Side-chain replacements in an antibody against a BppU N-terminal domain-containing protein

The target is a BppU N-terminal domain-containing protein, modelled with this sequence: MDSLRYVIGERKYVRLFVYSYKNEPFYVRAAEYELLNPAGEIETSGTCDVTAVENGTNILVLVEPKLEGTYTLKIDYDIGEEHLKKSVEIEVVADD

The starting antibody Fv, numbered sequentially along each chain, is: VH: QVQLQESGPGLVKPSQTLSLSCTVSGGSISDGNYQWSWIRQYPGKGLEWIGYIHGRGNTNYNPSLKSRITISQHTSENQFSLKLNSVTVADTAVYYCARENIANFADFAFNIWGQGTMVTVSS VL: QSVLTQPPSASGSPGQSVTISCTGTSSDPELLANVSWYQHHPGKAPKLIISEVSKRPSGVPDRFSGSKSGNTASLTVSGLQAEDEAEYYCSSFDPKITFVFGGGTKLTVL

Co-folded model of the target and the binder:
């Protein structure tokens, strides 16, 4: 997967789309995120915005990195009894 | 090269159902990395997103049209379709199909469009 | 009425720069978070020219650039050429509606 790229000062949504292979209704019960800066420190964290669609769910995080470098966005979410995790790398480059 | 082509009748009478198909070539309609949208352009006006179908069959519709829309996947023909019920003159537009790559977590954009097909609603 | 407002027209002479604005509402400050721009020549398929506010897809000339400041996104076309005469639409992601479009701007090359 390609790294997601930001220019310093940008503020953009990141979307994780989750769906059922069985075409059965499901519900994302909770979704939370941590945004780790290049030093591995939590810069922001909180609850994701969750929007249900037919047989799928958008998990949304509005991300505004404050430093240049490589960030890690960690998303934790629950579907039924399962606890699931996703990490996204974000490269933040200088404003030219 | 992925290409999209709309097809369907150019003229539909009021109160009937508008039915359109979009044929995908050079790619698979069922690929889970993509969402496939219908978008329309009113005569001399802007664009309106109608809805999408995900490669795995999930749908999402514009709330303003949701009660009249069905978007369906036809995997054996590599097509997806739009049905819009109970049309009026206000539904006269150029209808486009378009693709969004949802594996790109921040793109939120339609990177491939069809040429469009004109649909006129008239007696 | 569109929640994204564009001027209905813009113009410039060959070689000049033209900027087209796309303004959201102050009541929804996140409306322009993931702005895209499309070029549309009549009778052809629309073409994505900017996504993620400022990212140019492969094959789009670097004279097209995008930016955002506050509640306004901008598309700048530098080194204006005759082929740039087209309609330009901004679009964004809205969590409530999913996709919204501006009303479009007709760019004329004088």

All structures and binding outcomes described here are computed predictions, and none comes from an experiment.

Design 1 changes H:asparagine 58 to proline in CDR-H2 (H: and L: mark the antibody's heavy and light chains; target residues have no prefix). The asparagine rests against Phe17 and Asn55 and hydrogen-bonds to the backbone of Glu54 and Asn55. Predicted affinity increases, making this the current lead. Proline keeps the packing without those hydrogen bonds, so its ring may help by holding the loop in a suitable shape.

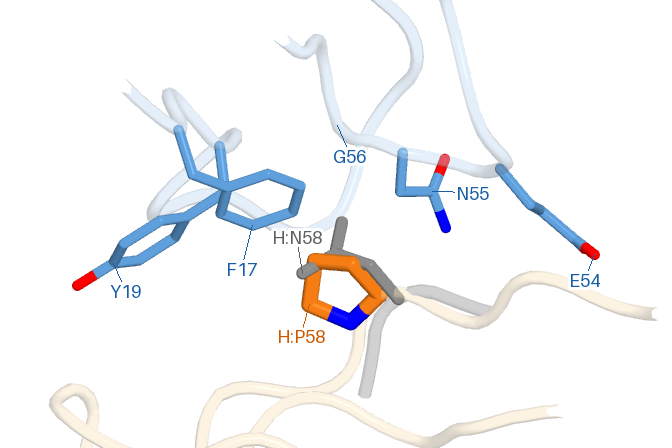
H:asparagine 58 to proline near Phe17, Glu54 and Asn55, with the old side chain gray, the new one orange and target residues blue. Throughout, dashed lines are the polar contacts of just the one model drawn; the text goes by what most predictions agree on, which may be fewer bonds.

Design 2 combines H:isoleucine 102 to phenylalanine with L:glutamate 52 to arginine. The CDR-H3 isoleucine lies against Arg15 and Phe17, while the CDR-L2 glutamate forms a salt bridge with Lys12. Predicted affinity decreases sharply, and no reliable bound arrangement emerges. Charge reversal beside Lys12 or crowding by the larger ring could be responsible.

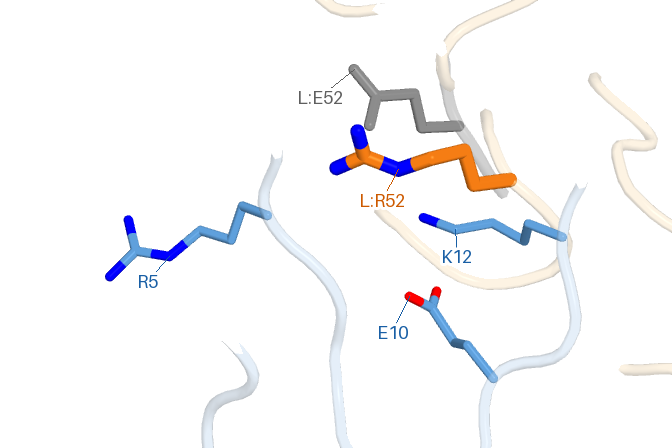
L:glutamate 52 to arginine, with Arg5, Glu10 and Lys12.

Design 3 changes L:glutamate 30 to asparagine in CDR-L1, where the glutamate pairs with Arg11 and touches Tyr13 and Leu62. The replacement is predicted to be neutral and is not kept. Asparagine preserves the packing and hydrogen-bonds to Arg11, suggesting that a polar partner can do without a full charge here.

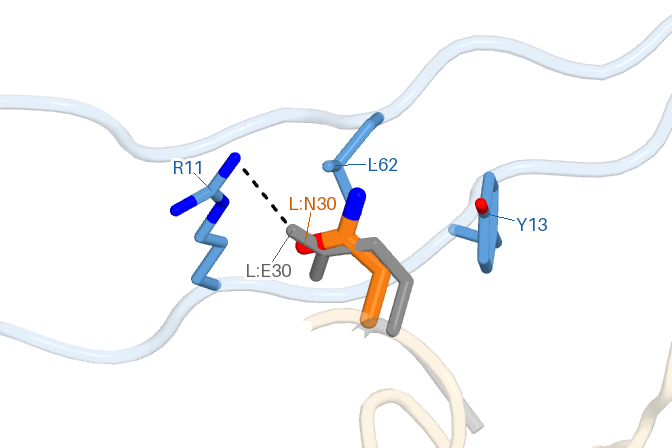
L:glutamate 30 to asparagine, with Arg11, Tyr13 and Leu62.

Design 4 changes H:proline 58 to lysine, replacing the ring that meets Phe17 and Asn55. This is predicted to be strongly deleterious. Lysine touches Asn55 and Thr57 but leaves Phe17, and neighboring H:Thr59 loses its hydrogen bonds to Glu54. A long, flexible side chain probably supports this loop less well.

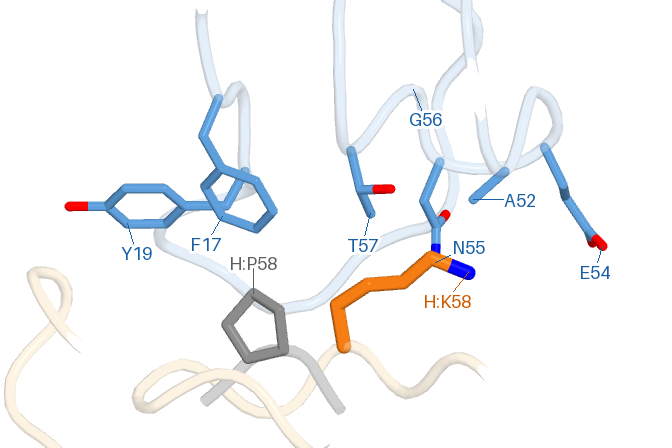
H:proline 58 to lysine, with Phe17, Glu54, Asn55 and Thr57.

Design 5 pairs H:asparagine 60 to threonine in CDR-H2 with L:phenylalanine 93 to isoleucine in CDR-L3. The original residues contact Val53 and Leu60, respectively. Predicted affinity decreases. Both contacts survive and isoleucine adds Tyr13, but H:Thr59 again loses its bonds to Glu54, and L:Lys55 approaches the like-charged Lys12. These indirect changes may explain the cost, which cannot be assigned to either replacement.

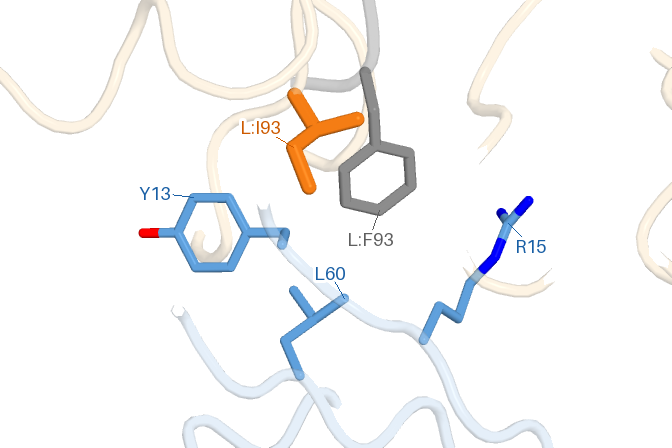
L:phenylalanine 93 to isoleucine, with Tyr13, Arg15 and Leu60.

Design 6 changes H:proline 58 to histidine and H:phenylalanine 105 to tryptophan. The proline meets Phe17 and Asn55. The CDR-H3 phenylalanine sits among Leu4, Val14, Leu16 and Val88, reaches Asp2 and Lys86, and bonds backbone to backbone with Arg15. The pair is predicted to be deleterious. Tryptophan occupies much the same site, while histidine gives up Phe17 for Tyr19 and hydrogen-bonds to the backbone of Ser20 and Asn55. H:Thr59 loses its backbone bond to Glu54, so disturbance of CDR-H2 may outweigh the gains, though tryptophan's bulk could also contribute.

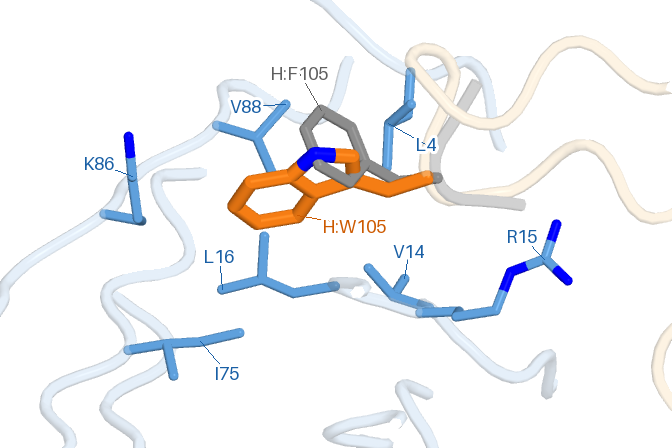
H:phenylalanine 105 to tryptophan, with Leu4, Val14, Leu16 and Val88.

Design 7 changes L:asparagine 34 to isoleucine in CDR-L1. The asparagine lies against Lys12 and Tyr13 and hydrogen-bonds to the Tyr13 backbone. A large decrease in predicted affinity follows, and the antibody cannot be placed with confidence. Isoleucine's side chain cannot hydrogen-bond, which may leave that backbone without a partner.

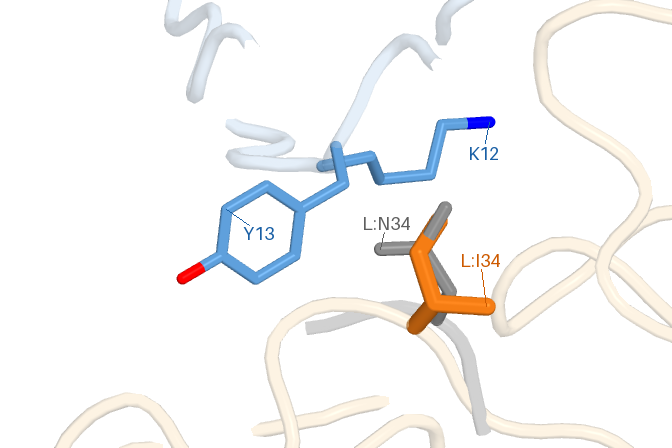
L:asparagine 34 to isoleucine, with Lys12 and Tyr13.

Design 8 changes H:phenylalanine 108 to glutamate in CDR-H3, where the ring contacts Tyr13, Arg15 and Leu60. Predicted affinity decreases. Glutamate finds no lasting partner, despite Arg15's positive charge. New contacts appear elsewhere, but H:Ile102 stops touching Arg15, H:Phe105 loses its backbone bond, and H:Ala106 leaves Leu4. The ring probably helps seat the whole loop.

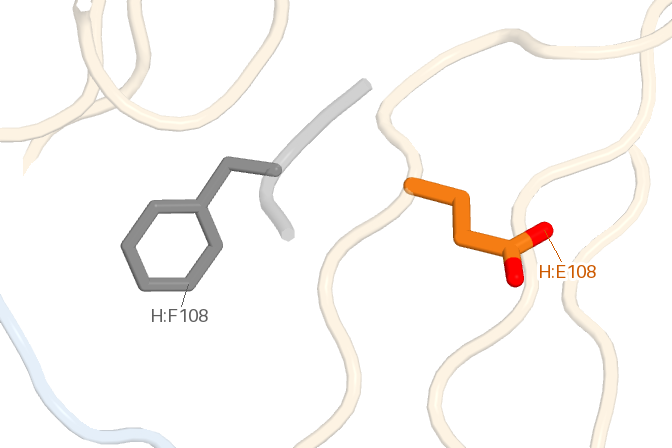
H:phenylalanine 108 to glutamate, with the old antibody overlaid on the new pose and no target residue within drawing range.

Design 9 combines H:tyrosine 52 to arginine in CDR-H2 with L:phenylalanine 99 to histidine in CDR-L3. The tyrosine only grazes Phe17, Val53 and Asn58, and the phenylalanine just reaches Arg15. The combination is predicted to be deleterious. Histidine makes no persistent contact, and arginine puts positive charge beside Arg15. Repulsion is a plausible cause, even though H:Asp107 gains a backbone hydrogen bond to Arg15.

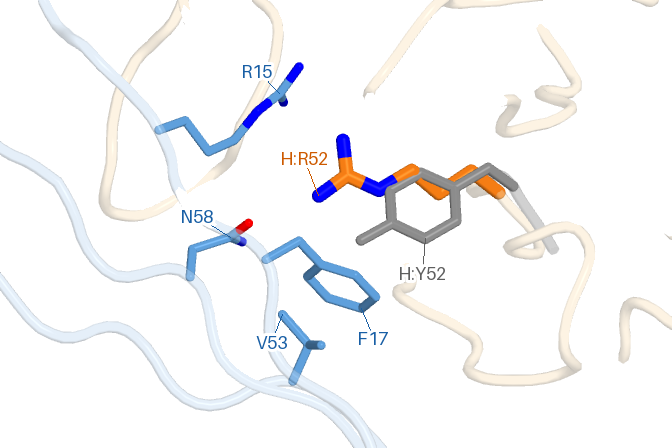
H:tyrosine 52 to arginine, with Arg15, Phe17, Val53 and Asn58.

Design 10 changes H:phenylalanine 105 to isoleucine, removing the ring from the hydrophobic patch of Leu4, Val14, Leu16 and Val88. Predicted affinity is essentially unchanged, so design 1 remains the current lead. Isoleucine touches Leu4, Val14, Arg15 and Val88 and keeps the backbone bond. The patch apparently does not require an aromatic partner.

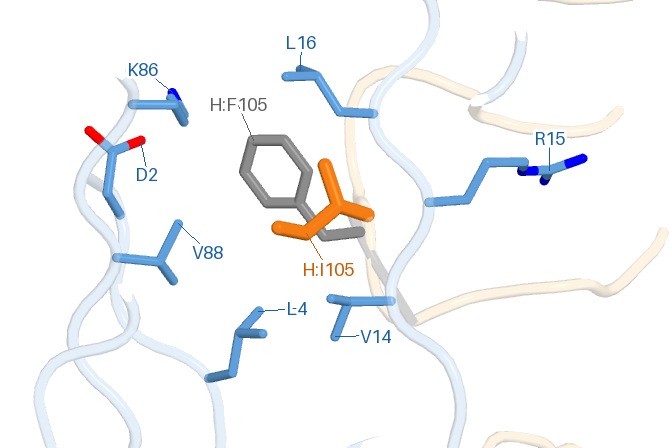
H:phenylalanine 105 to isoleucine, with Leu4, Val14, Arg15, Leu16 and Val88.

Design 11 pairs H:asparagine 60 to aspartate with H:phenylalanine 105 to leucine. The asparagine touches Val53, and the phenylalanine covers the same hydrophobic patch. Together they are predicted to be beneficial, and both enter the current lead. Aspartate stays against Val53, while leucine has the same partners that isoleucine had. The contacts do not explain the gain or show which replacement supplies it.

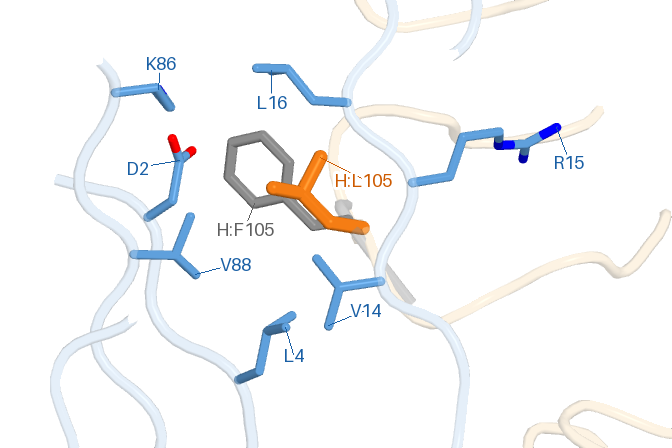
H:phenylalanine 105 to leucine, with Leu4, Val14, Arg15 and Val88.

Design 12 changes H:aspartate 60 to isoleucine and H:aspartate 107 to tryptophan. The former contacts Val53, and the latter, in CDR-H3, makes a backbone hydrogen bond to Arg15. Predicted affinity decreases. Both interactions persist, but H:Thr59 loses its backbone bond to Glu54, H:Ile102 leaves Phe17, and L:Ser54 releases Glu10. Exchanging small acids for larger hydrophobic residues may shift how the antibody sits.

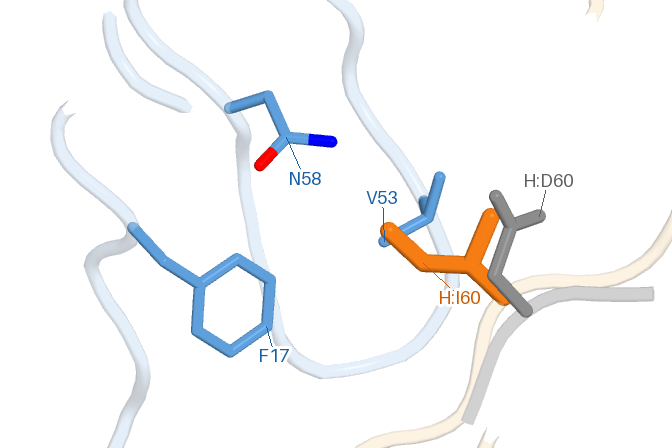
H:aspartate 60 to isoleucine, with Phe17, Val53 and Asn58.

Design 13 changes H:leucine 105 to methionine. The leucine contacts Leu4, Val14, Arg15 and Val88. Predicted affinity increases, and methionine joins the current lead. It keeps those partners and the backbone bond while also reaching Leu16. Phenylalanine and tryptophan reach Leu16 too, so the advantage may lie in doing so with a slim, adaptable chain.

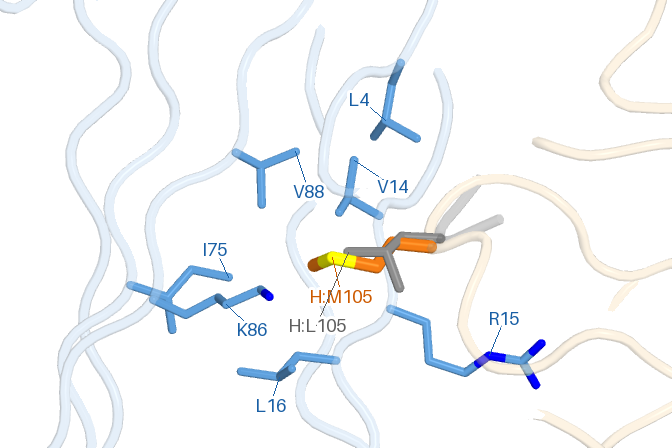
H:leucine 105 to methionine, with Leu4, Val14, Leu16 and Val88.

Design 14 combines H:glycine 57 to lysine in CDR-H2 with H:asparagine 104 to phenylalanine in CDR-H3. The old residues merely brush Asn23 and Leu4, respectively. The pair is predicted to be severely deleterious, leaving no trustworthy complex to inspect. Glycine and asparagine both accommodate unusual backbone angles, so either might be shaping its loop despite little target contact.

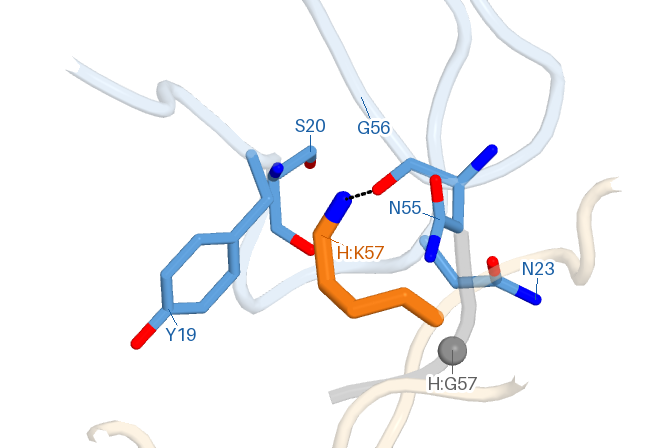
H:glycine 57 to lysine, with Tyr19, Ser20, Asn23 and Asn55.

Design 15 changes L:asparagine 34 to tyrosine, replacing the amide that touches Lys12 and bonds to the Tyr13 backbone. Predicted affinity decreases steeply, and the bound position is uncertain. Since isoleucine has a similar effect, this site probably needs both small size and a well-placed hydrogen-bonding group.

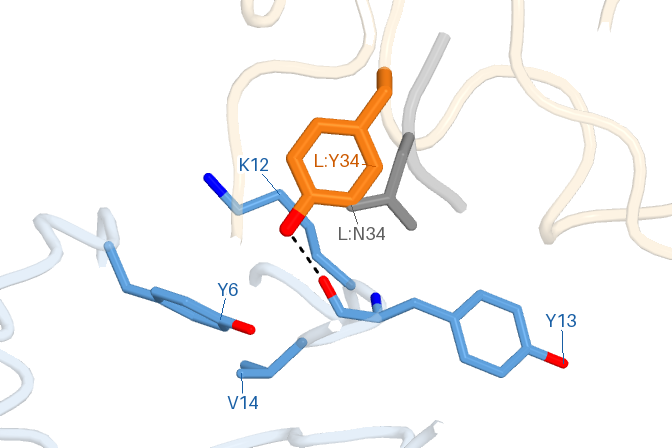
L:asparagine 34 to tyrosine, with Lys12, Tyr13 and Val14.

Design 16 pairs L:serine 54 to arginine in CDR-L2 with L:phenylalanine 99 to tyrosine. The serine hydrogen-bonds to Glu10, and the phenylalanine lightly touches Arg15. The pair is predicted to be beneficial, and both are carried forward. Arginine forms a salt bridge with Glu10, while tyrosine hydrogen-bonds to Arg15, presumably through its added hydroxyl. Either polar interaction could account for the gain.

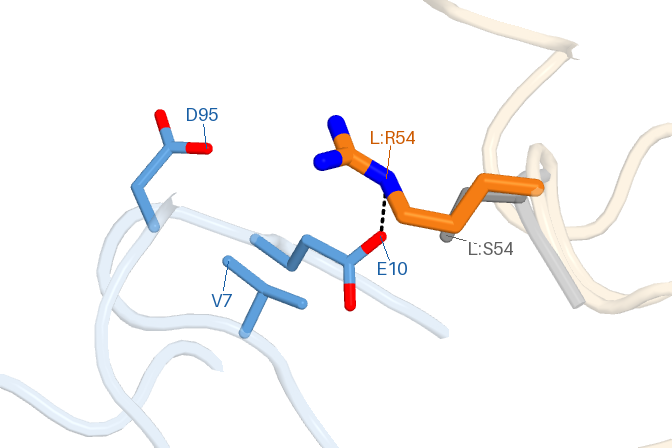
L:serine 54 to arginine, with Val7, Glu10 and Asp95.

Design 17 changes H:alanine 106 to threonine in CDR-H3, where the alanine touches Leu4. Predicted affinity increases, and this becomes the current lead. Threonine instead meets Lys12 and Val14, perhaps filling the space along that strand more completely. Meanwhile L:Arg54 leaves Glu10 and pairs with Asp95, so its bridge to Glu10 seems dispensable.

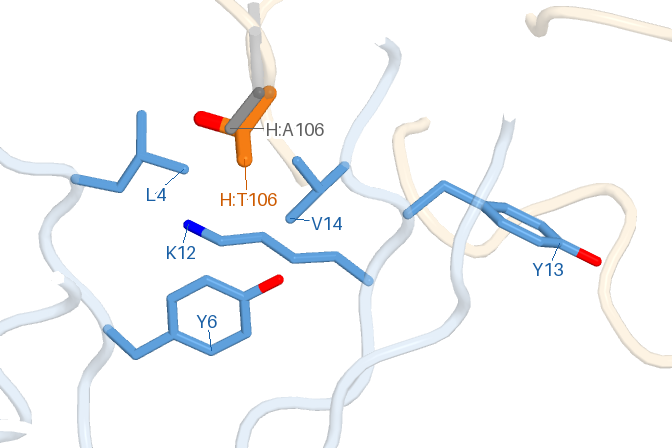
H:alanine 106 to threonine, with Leu4, Lys12 and Val14.

Design 18 changes H:histidine 54 to methionine and H:arginine 56 to isoleucine in CDR-H2. Both old residues lie against Tyr19, and the histidine also meets Phe17. The combination is predicted to be deleterious. Methionine touches only Phe17, and isoleucine touches both rings. However, H:Pro58 loses a contact with Tyr19, and H:Ile102 leaves Arg15 and Phe17. These losses may outweigh packing gained at Leu60 and Tyr13.

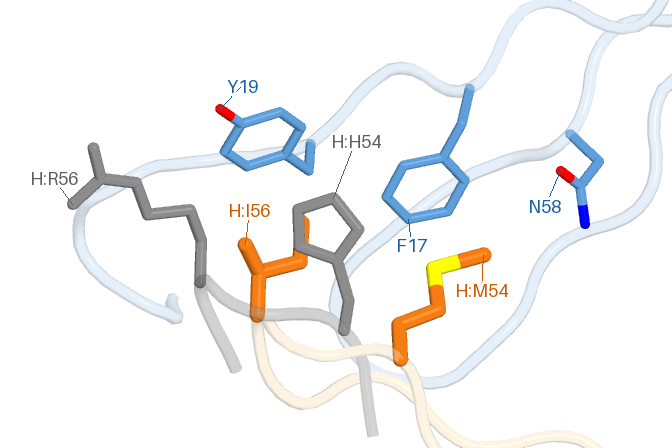
H:histidine 54 to methionine and H:arginine 56 to isoleucine, with Phe17, Tyr19 and Asn58.

Design 17 is the best overall, with a confidently modelled interface and a large increase in predicted affinity over the start. It carries H:Pro58, H:Asp60, H:Met105, H:Thr106, L:Arg54 and L:Tyr99.

Its sequence is: VH: QVQLQESGPGLVKPSQTLSLSCTVSGGSISDGNYQWSWIRQYPGKGLEWIGYIHGRGPTDYNPSLKSRITISQHTSENQFSLKLNSVTVADTAVYYCARENIANMTDFAFNIWGQGTMVTVSS VL: QSVLTQPPSASGSPGQSVTISCTGTSSDPELLANVSWYQHHPGKAPKLIISEVRKRPSGVPDRFSGSKSGNTASLTVSGLQAEDEAEYYCSSFDPKITYVFGGGTKLTVL

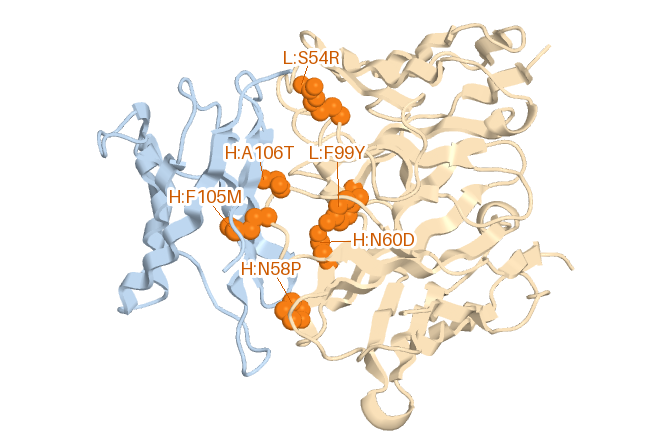
The whole final complex, with the target pale blue, the antibody pale orange and side chains that differ from the start as orange spheres.

The predictions favor a binder that fits closely along the target strand from Lys12 to Phe17. In CDR-H3, that means flexible, hydrophobic H:Met105 in the patch around Leu4, Leu16 and Val88, H:Thr106 beside Val14, and aromatic H:Phe108 against Tyr13 and Arg15. Arg15 also takes polar partners, H:Glu100 and L:Tyr99. In CDR-H2, rigid H:Pro58 is preferred, with the backbone bond from H:Thr59 to Glu54 and the packing around Phe17 and Tyr19 intact. On the light chain, small, polar L:Asn34 appears especially important, acidic L:Glu52 complements Lys12, and L:Glu30 can give way to an uncharged amide. Support for H:Asp60, L:Arg54 and L:Tyr99 comes only from paired replacements.

The predictions disfavor hydrophobic or bulky substitutes for L:Asn34, lysine in place of H:Pro58, and glutamate in place of H:Phe108. Less directly, they argue against positive charge beside Lys12 or Arg15, and against large side chains at positions that may set a loop's shape.